# Side-chain replacements in a minibinder against a CdiI immunity protein

The binder covered two helical stretches of its target, a CdiI immunity protein domain-containing protein from Alphaproteobacteria, along with neighboring loops bearing aromatic and charged side chains. All structures and binding changes were computed, and none was checked by experiment.

Target: MPAQMSDEFEGLCVGLDTALCRPHARAATIEDSRKRLDSAIHEALSGFDAASLVSLRDFISDVLASDDPAKQLEELWMNLKPTKVFFGGSNADESNSAYVYIFKQVRRAIEEKLTSAE

Starting binder, 85 residues: SKKEQLKQIINFGSNNKFADKVIKKVEKLVESGKPITKEQMNELVDLATEAYNKKYSSKGRTVPEDIVRFFLEQFIMELEAILQQ

The two are predicted to dock like this:
Amino acid sequence: MPAQMSDEFEGLCVGLDTALCRPHARAATIEDSRKRLDSAIHEALSGFDAASLVSLRDFISDVLASDDPAKQLEELWMNLKPTKVFFGGSNADESNSAYVYIFKQVRRAIEEKLTSAE
Amino acid sequence: SKKEQLKQIINFGSNNKFADKVIKKVEKLVESGKPITKEQMNELVDLATEAYNKKYSSKGRTVPEDIVRFFLEQFIMELEAILQQ
């Protein structure tokens, strides 16, 4: 059974899908690709206050600690009828799941924002 | 033995069957010992993106190219580290 989606997680996912839909030229380097992913994540996080960021971090951590985080993240994401999709959902190990990779990067960005607010 | 260990890790995680063809091409390129050029990397990214998008193309959904590129680079780095020791 997929995890029950929090309002914060839904908002993050809608914002991230929107940010990932922005047109762009092909990246010249892997660093450019990494920076654009980071920028999309920060755009998606821009509207959250500290309490919402804590709630979001905790939700993501709970899903990442579950038995099959790749499957759960794919189910949560796809339930929102997104424009962008990722690979490595159901039955993928963590090293092959873009869902796991992306949401670990989201959690890292949240932690960085919370640390900077201190 | 390290090559075999990496193949098990890749095969263990290769339940991404849409990418199996690309993974095999990456293996051949890395095993050649030659640096992968930018043009070869772009070709791999295009092939992987097309393979994943085929499942979703009728729904107007796509896989972000930047995510595919990052994921492919991680696989290539891991394979190179094992095969070139």

Each mutant was built from and compared with the incumbent, the best design so far. Replaced residues belong to the binder, and their contact partners to the target.

## Phe12→Lys, Asn16→Gln, Lys21→Glu

None of the original residues, in the binder's first two helices, contacted the target steadily. The predicted change in binding was an increase, and the mutant became the incumbent. Gln16 hydrogen-bonded to Asn96, which Lys12 grazed. Glutamine's longer reach may have helped, but it was not tested alone.

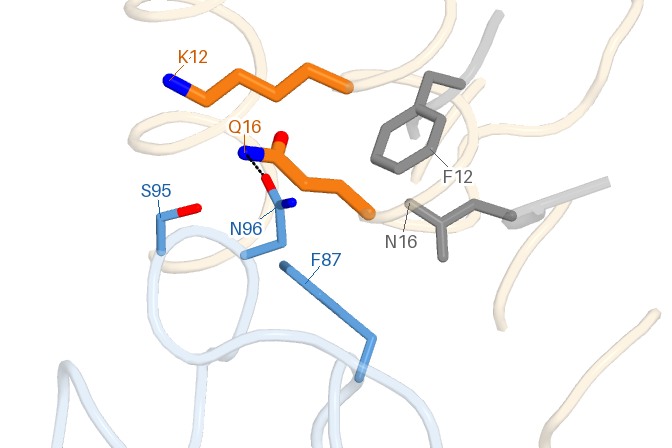
Phe12→Lys and Asn16→Gln near target Phe87, Ser95 and Asn96, with the old binder overlaid on the new pose (old side chains gray, new orange, target blue). Throughout, dashed lines are the polar contacts of just the one model drawn; the text counts only contacts that most of the models share.

## Tyr52→Trp, Val68→Tyr, Glu73→Lys

Tyr52 in helix 3 rested on Phe87; in helix 4, Val68 grazed Phe87 and Glu73 touched Ile30. The replacements appeared to impair predicted binding severely. No reliable pose emerged, so crowding around Phe87 remained only a guess.

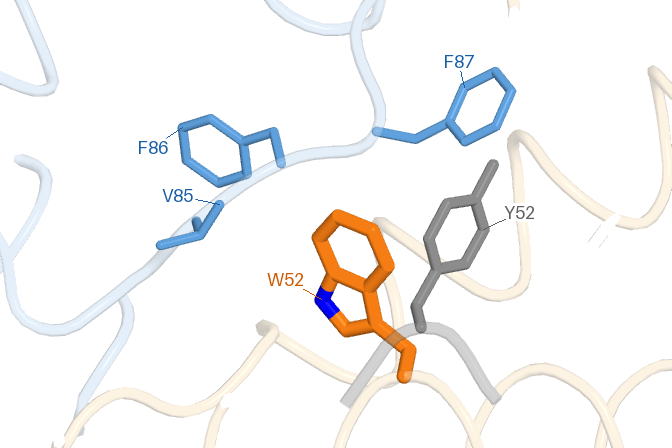
Tyr52→Trp beside target Val85, Phe86 and Phe87.

## Lys38→Gln

Lys38 in helix 3 had only brushed Ala28. When modeled, the replacement enhanced binding, and it was retained. Gln38 hydrogen-bonded to the Ala28 backbone and packed against Thr29, suggesting that a neutral amide suited this loop.

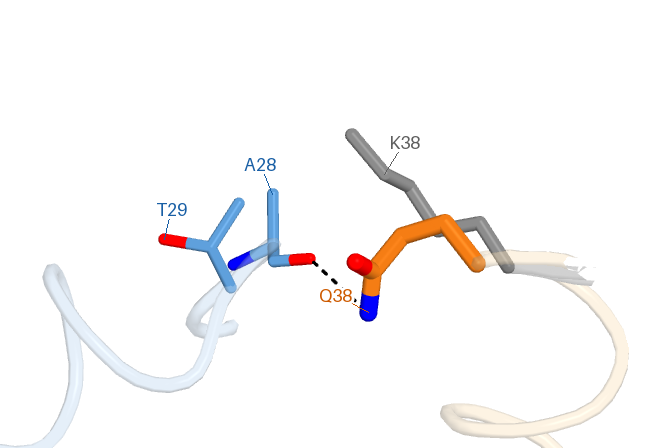
Lys38→Gln beside target Ala28 and Thr29.

## Pro64→Leu, Phe70→His, Glu73→Lys

Pro64, in the loop before helix 4, lay against Lys84 and Phe86. Phe70 covered Ile30, Ser33, Arg34, Leu37 and Tyr101, and Glu73 touched Ile30. The mutations greatly compromised predicted affinity. Without a dependable pose, lost loop rigidity, added polarity and charge reversal were all possible causes.

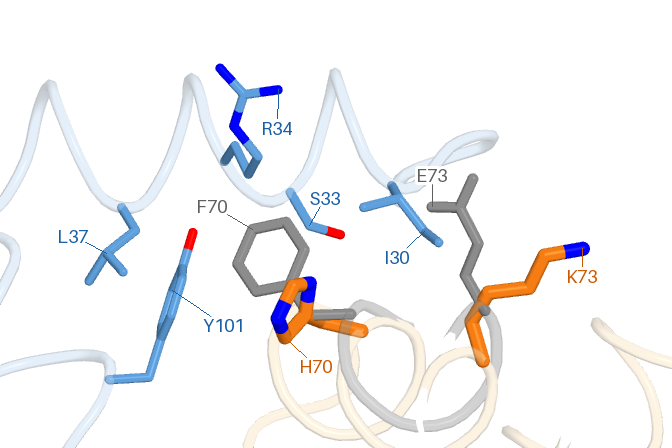
Phe70→His and Glu73→Lys near target Ile30, Arg34, Leu37 and Tyr101.

## Arg69→Leu

Arg69 in helix 4 hydrogen-bonded to Ser33 and the Ala27 backbone and packed on Ile30. Computed binding decreased. Leu69 only skimmed Thr29, Ile30 and Ser33, probably lacking arginine's reach as well as its hydrogen-bond donors.

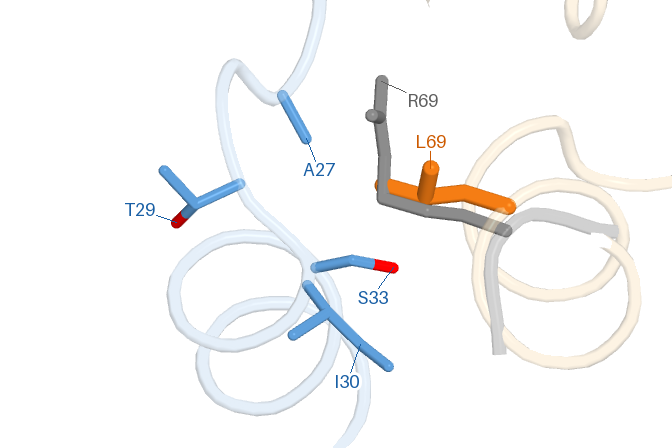
Arg69→Leu near target Ala27, Thr29, Ile30 and Ser33.

## Ile67→Trp, Phe71→Ile

In helix 4, Ile67 sat against Leu37, Phe87 and Ile102, while Phe71 spanned Phe87, Ser95 through Ala98, and Tyr101. The pair appeared to weaken binding in the model. Trp67 traded Leu37 and Ile102 for other partners, and Ile71 kept only Phe87. Both remained hydrophobic, so shape probably mattered.

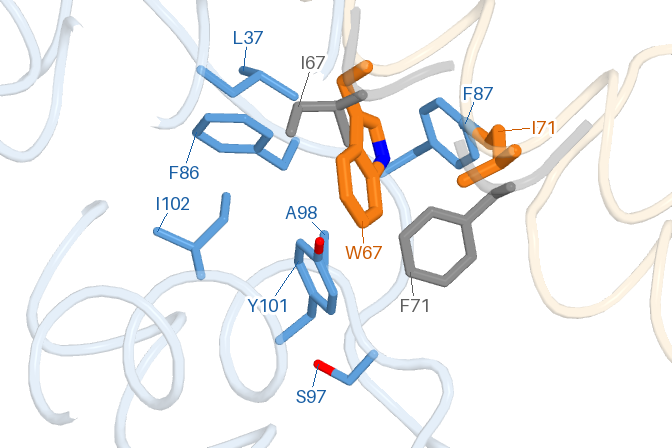
Ile67→Trp and Phe71→Ile among target Leu37, Phe87, Tyr101 and Ile102.

## Phe70→Ile

Phe70 lay across Ile30, Ser33, Arg34, Leu37 and Tyr101. Modeling indicated enhanced binding, and the mutant became the incumbent. Ile70 kept only Ser33, Arg34 and Tyr101, while binder Lys17 gained a hydrogen bond to Asn96. The smaller side chain may have let the binder seat better.

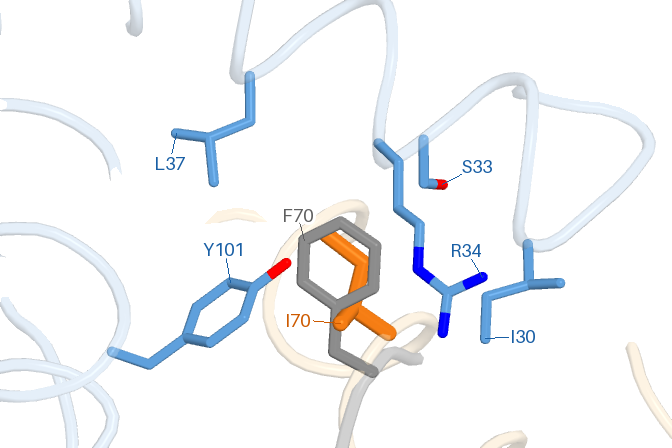
Phe70→Ile among target Ile30, Ser33, Arg34, Leu37 and Tyr101.

## Tyr52→Leu, Gln74→Glu

Tyr52 packed on Phe87, and Gln74 in helix 4 hydrogen-bonded to Arg34. The mutations boosted predicted affinity, and both were carried forward. Leu52 still met Phe87, and Glu74 formed a salt bridge with Arg34. Charge pairing plausibly contributed, although the two effects were not separated.

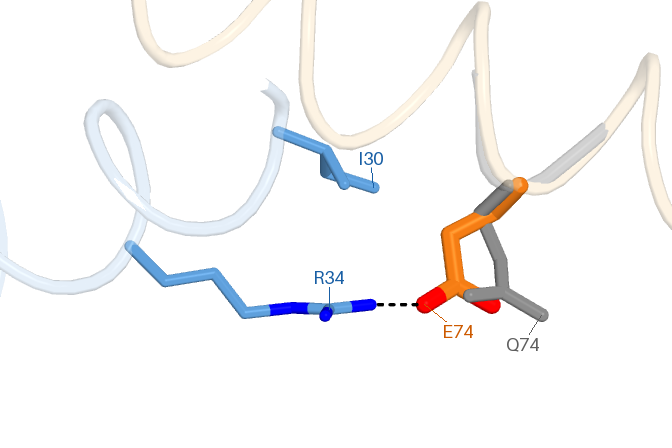
Gln74→Glu near target Ile30 and Arg34.

## Met41→Lys, Gln84→Ala

Neither Met41 in helix 3 nor Gln84 in helix 4 had a lasting target contact. Computed binding was essentially unchanged, and the incumbent stood. The new residues also made none, consistent with positions outside the interface.

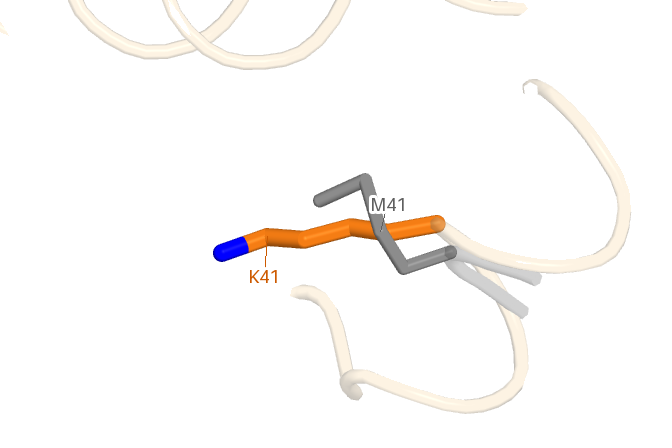
Met41→Lys, with no target residue near enough to draw.

## Arg69→Glu

Arg69 packed on Ile30 and Ser33 but lay near the like-charged Arg26. The replacement appeared to impair modeled binding. Glu69 kept the packing but formed no salt bridge with Arg26. Like leucine, it could not donate hydrogen bonds, which may have outweighed any relief of repulsion.

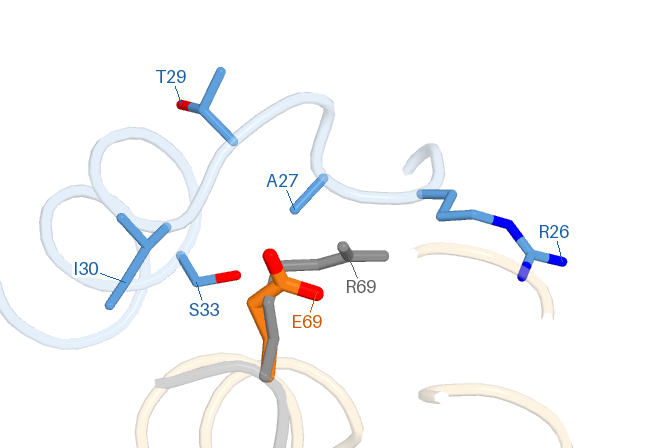
Arg69→Glu near target Arg26, Ala27, Ile30 and Ser33.

## Arg61→Gly

In the binder's loop, Arg61 hydrogen-bonded to the Pro82 backbone and lay along Thr83 and Val85. In the model, binding was about the same, and the replacement was not adopted. Gly61 made only glancing contact with these residues, implying that arginine had offered little net benefit.

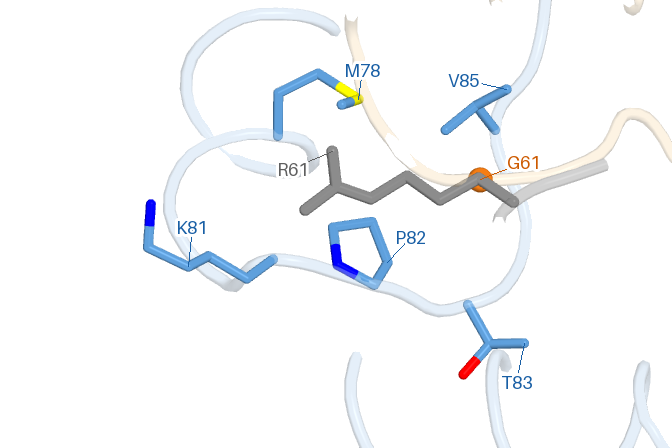
Arg61→Gly beside target Pro82, Thr83 and Val85.

## Phe71→Tyr, Glu73→Lys

Phe71 lay among Phe87, Ser95 through Ala98, and Tyr101, and Glu73 touched Ile30. The mutations compromised predicted affinity. Tyr71 added hydrogen bonds to the Glu94 and Ser97 backbones, and Lys73 still touched Ile30, but binder Asp66 lost its salt bridge with Arg36. Burying a hydroxyl or adding positive charge near the target's arginines could have been costly.

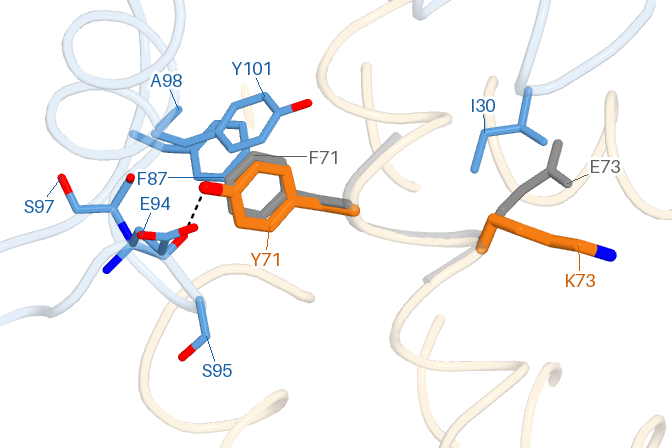
Phe71→Tyr and Glu73→Lys near target Ile30, Phe87, Glu94, Ser97 and Tyr101.

## Glu65→Pro

Glu65, at the start of helix 4, formed a salt bridge with Arg26. The calculation showed no appreciable change in binding, and the incumbent remained. Pro65 had no stable contact. The bridge seemed dispensable, perhaps because binder Asp46 also paired with Arg26.

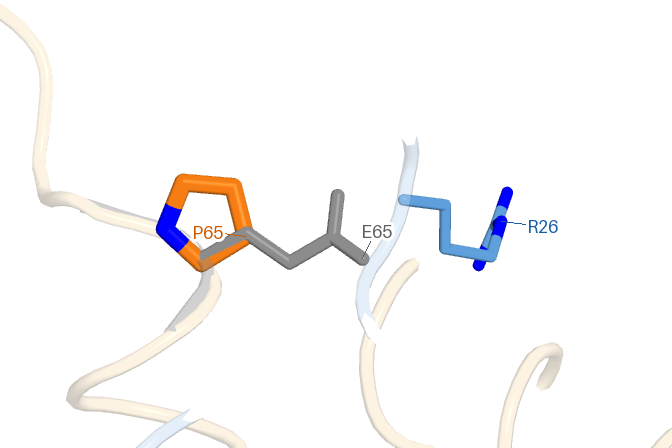
Glu65→Pro near target Arg26.

## Gly13→Ala, Arg61→Gly, Gln84→Ala

Gly13 in helix 1 grazed Asn96, Arg61 contacted Pro82, Thr83 and Val85, and Gln84 had no steady partner. The replacements appeared to improve predicted binding, and all were kept. Ala13 still only grazed Asn96, but binder Gln16 gained hydrogen bonds to the Gly88 and Gly89 backbones. Since the other two replacements had appeared in neutral mutants, helix stabilization by Ala13 was a plausible but unproven explanation.

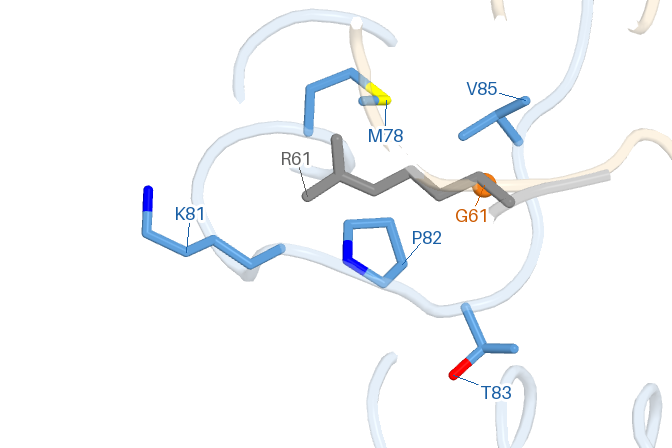
Arg61→Gly near target Met78, Pro82, Thr83 and Val85.

## Glu73→Trp

Glu73 rested against Ile30. The modeled replacement impaired binding. Trp73 packed on both Ile30 and Arg34, but binder Gln16 lost its hydrogen bonds to Gly89 and Ser90. Like lysine here, tryptophan removed a negative charge that may have complemented this arginine-rich surface.

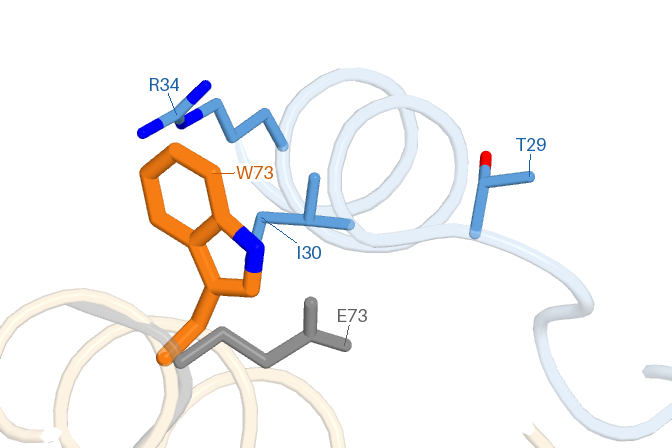
Glu73→Trp near target Thr29, Ile30 and Arg34.

## Lys12→Glu, Asp46→Leu, Ile70→Val

Lys12 brushed Asn96, Asp46 in helix 3 paired with Arg26, and Ile70 touched Ser33, Arg34 and Tyr101. The mutations largely spared predicted affinity and were not retained. Glu12 still brushed Asn96, Leu46 packed on Arg26, and Val70 lost Arg34. Small gains and losses may have canceled.

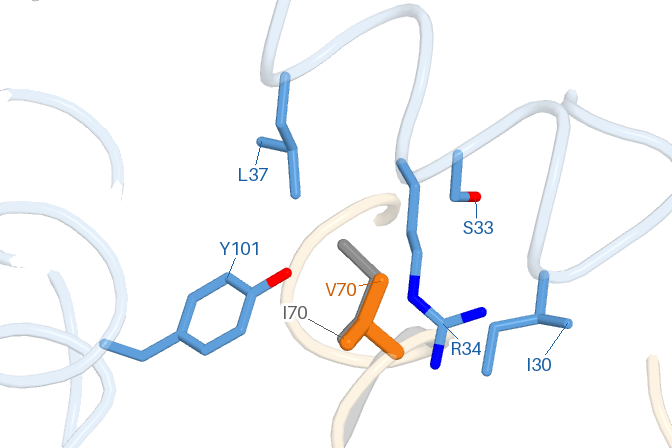
Ile70→Val near target Ser33, Arg34 and Tyr101.

## Ala13→Phe, Tyr56→Phe, Phe71→Trp

Ala13 grazed Asn96, Tyr56 in helix 3 covered Val85 and Phe87, and Phe71 lay between Phe87 and the Ser95–Tyr101 stretch. Computed binding fell sharply. Phe13 found no steady partner, Phe56 lost Val85, and Trp71 lost Ser95 and Asn96. Binder Gln16 also lost bonds to Gly88 and Ser90, suggesting that added bulk disturbed the fit of helix 1.

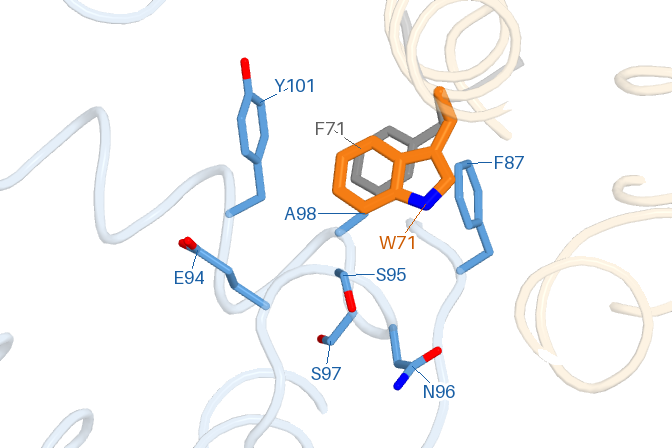
Phe71→Trp among target Phe87, Ser95, Asn96, Ala98 and Tyr101.

## Tyr56→Lys, Arg69→Phe, Phe71→Ile

Tyr56 and Phe71 both packed on Phe87, and Arg69 hydrogen-bonded to the Ala27 backbone. The combination appeared to impair modeled binding greatly. Lys56 left Phe87, Phe69 lacked the hydrogen bond, and Ile71 retained only Phe87 and Tyr101. These losses probably compounded one another.

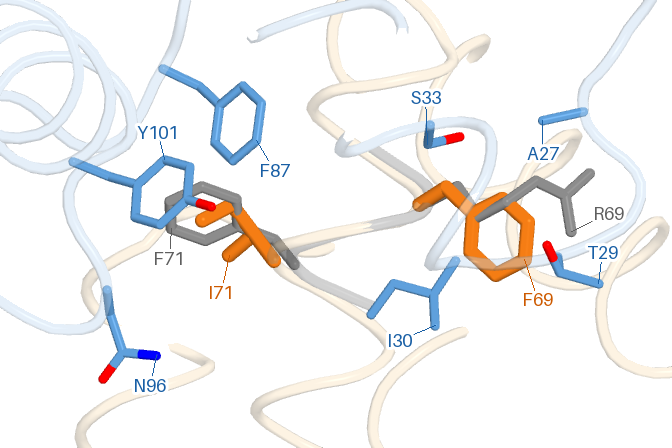
Arg69→Phe and Phe71→Ile near target Ala27, Ile30, Phe87 and Tyr101.

## Asn42→Phe, Tyr56→Lys, Asp66→Pro

Asn42 in helix 3 touched Arg26, and Tyr56 covered Val85 and Phe87. Asp66 in helix 4 hydrogen-bonded to Ser33 and lay against Arg36. Modeling indicated much weaker binding. The pose shifted, leaving Phe42 grazing Phe87, Lys56 without a steady partner and Pro66 against Tyr101. Losing aromatic and polar anchors together may have dislodged the binder.

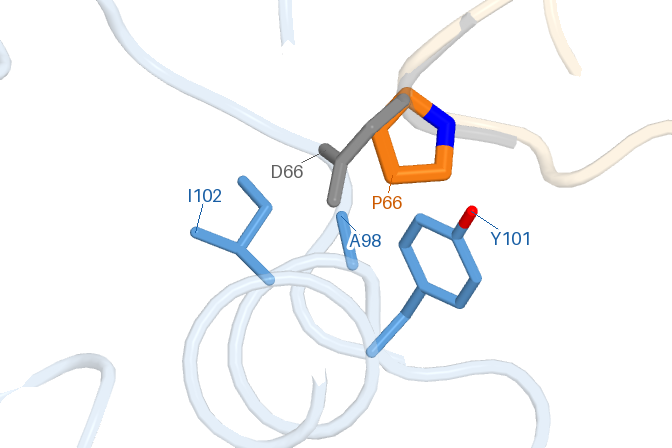
Asp66→Pro near target Ala98, Tyr101 and Ile102, with the old binder overlaid on the new pose.

## The final design and the target's preferences

The best design was the incumbent established by Gly13→Ala, Arg61→Gly and Gln84→Ala. It also carried Phe12→Lys, Asn16→Gln, Lys21→Glu, Lys38→Gln, Tyr52→Leu, Phe70→Ile and Gln74→Glu. Its interface was modeled with confidence, and its predicted binding far exceeded that of the starting design.

Final binder: SKKEQLKQIINKASNQKFADEVIKKVEKLVESGKPITQEQMNELVDLATEALNKKYSSKGGTVPEDIVRIFLEEFIMELEAILAQ

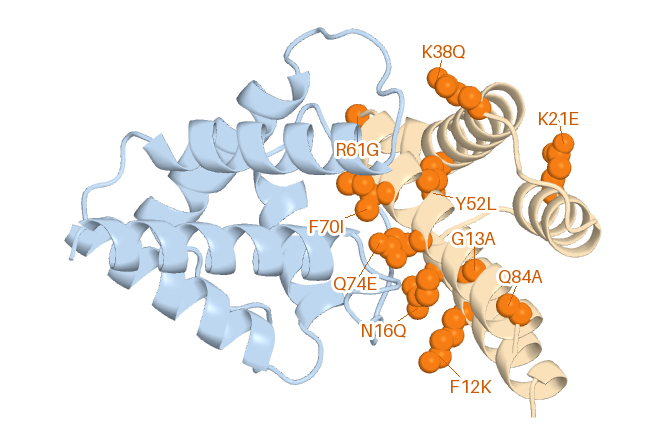
The final complex, with the target pale blue, the binder pale orange and side chains differing from the start as orange spheres.

The predictions favored closely fitted hydrophobic side chains around target Phe87, supplied by binder Leu52, Tyr56, Val63, Ile67 and Phe71. Isoleucine was preferred over phenylalanine at binder position 70. Beside this core, binder Thr62 paired with the backbone of target Thr83 and Val85, and Pro64 packed on Phe86. Binder Gln16 and Lys17 provided hydrogen bonds along the target's Gly88–Asn96 loop.

On the target's arginine-rich side, the favored design placed acidic residues at binder positions 66, 73 and 74, with a hydrogen-bond donor at 69, where arginine outperformed leucine and glutamate. The side chains of binder Arg61 and Glu65 were dispensable.

The predictions argued against replacing binder Arg69 or placing tryptophan at 73. They also disfavored every mutant that altered Tyr56 or Phe71 or introduced Lys73, although these were tested only in combinations. Extra contacts from a larger side chain did not reliably improve predicted binding.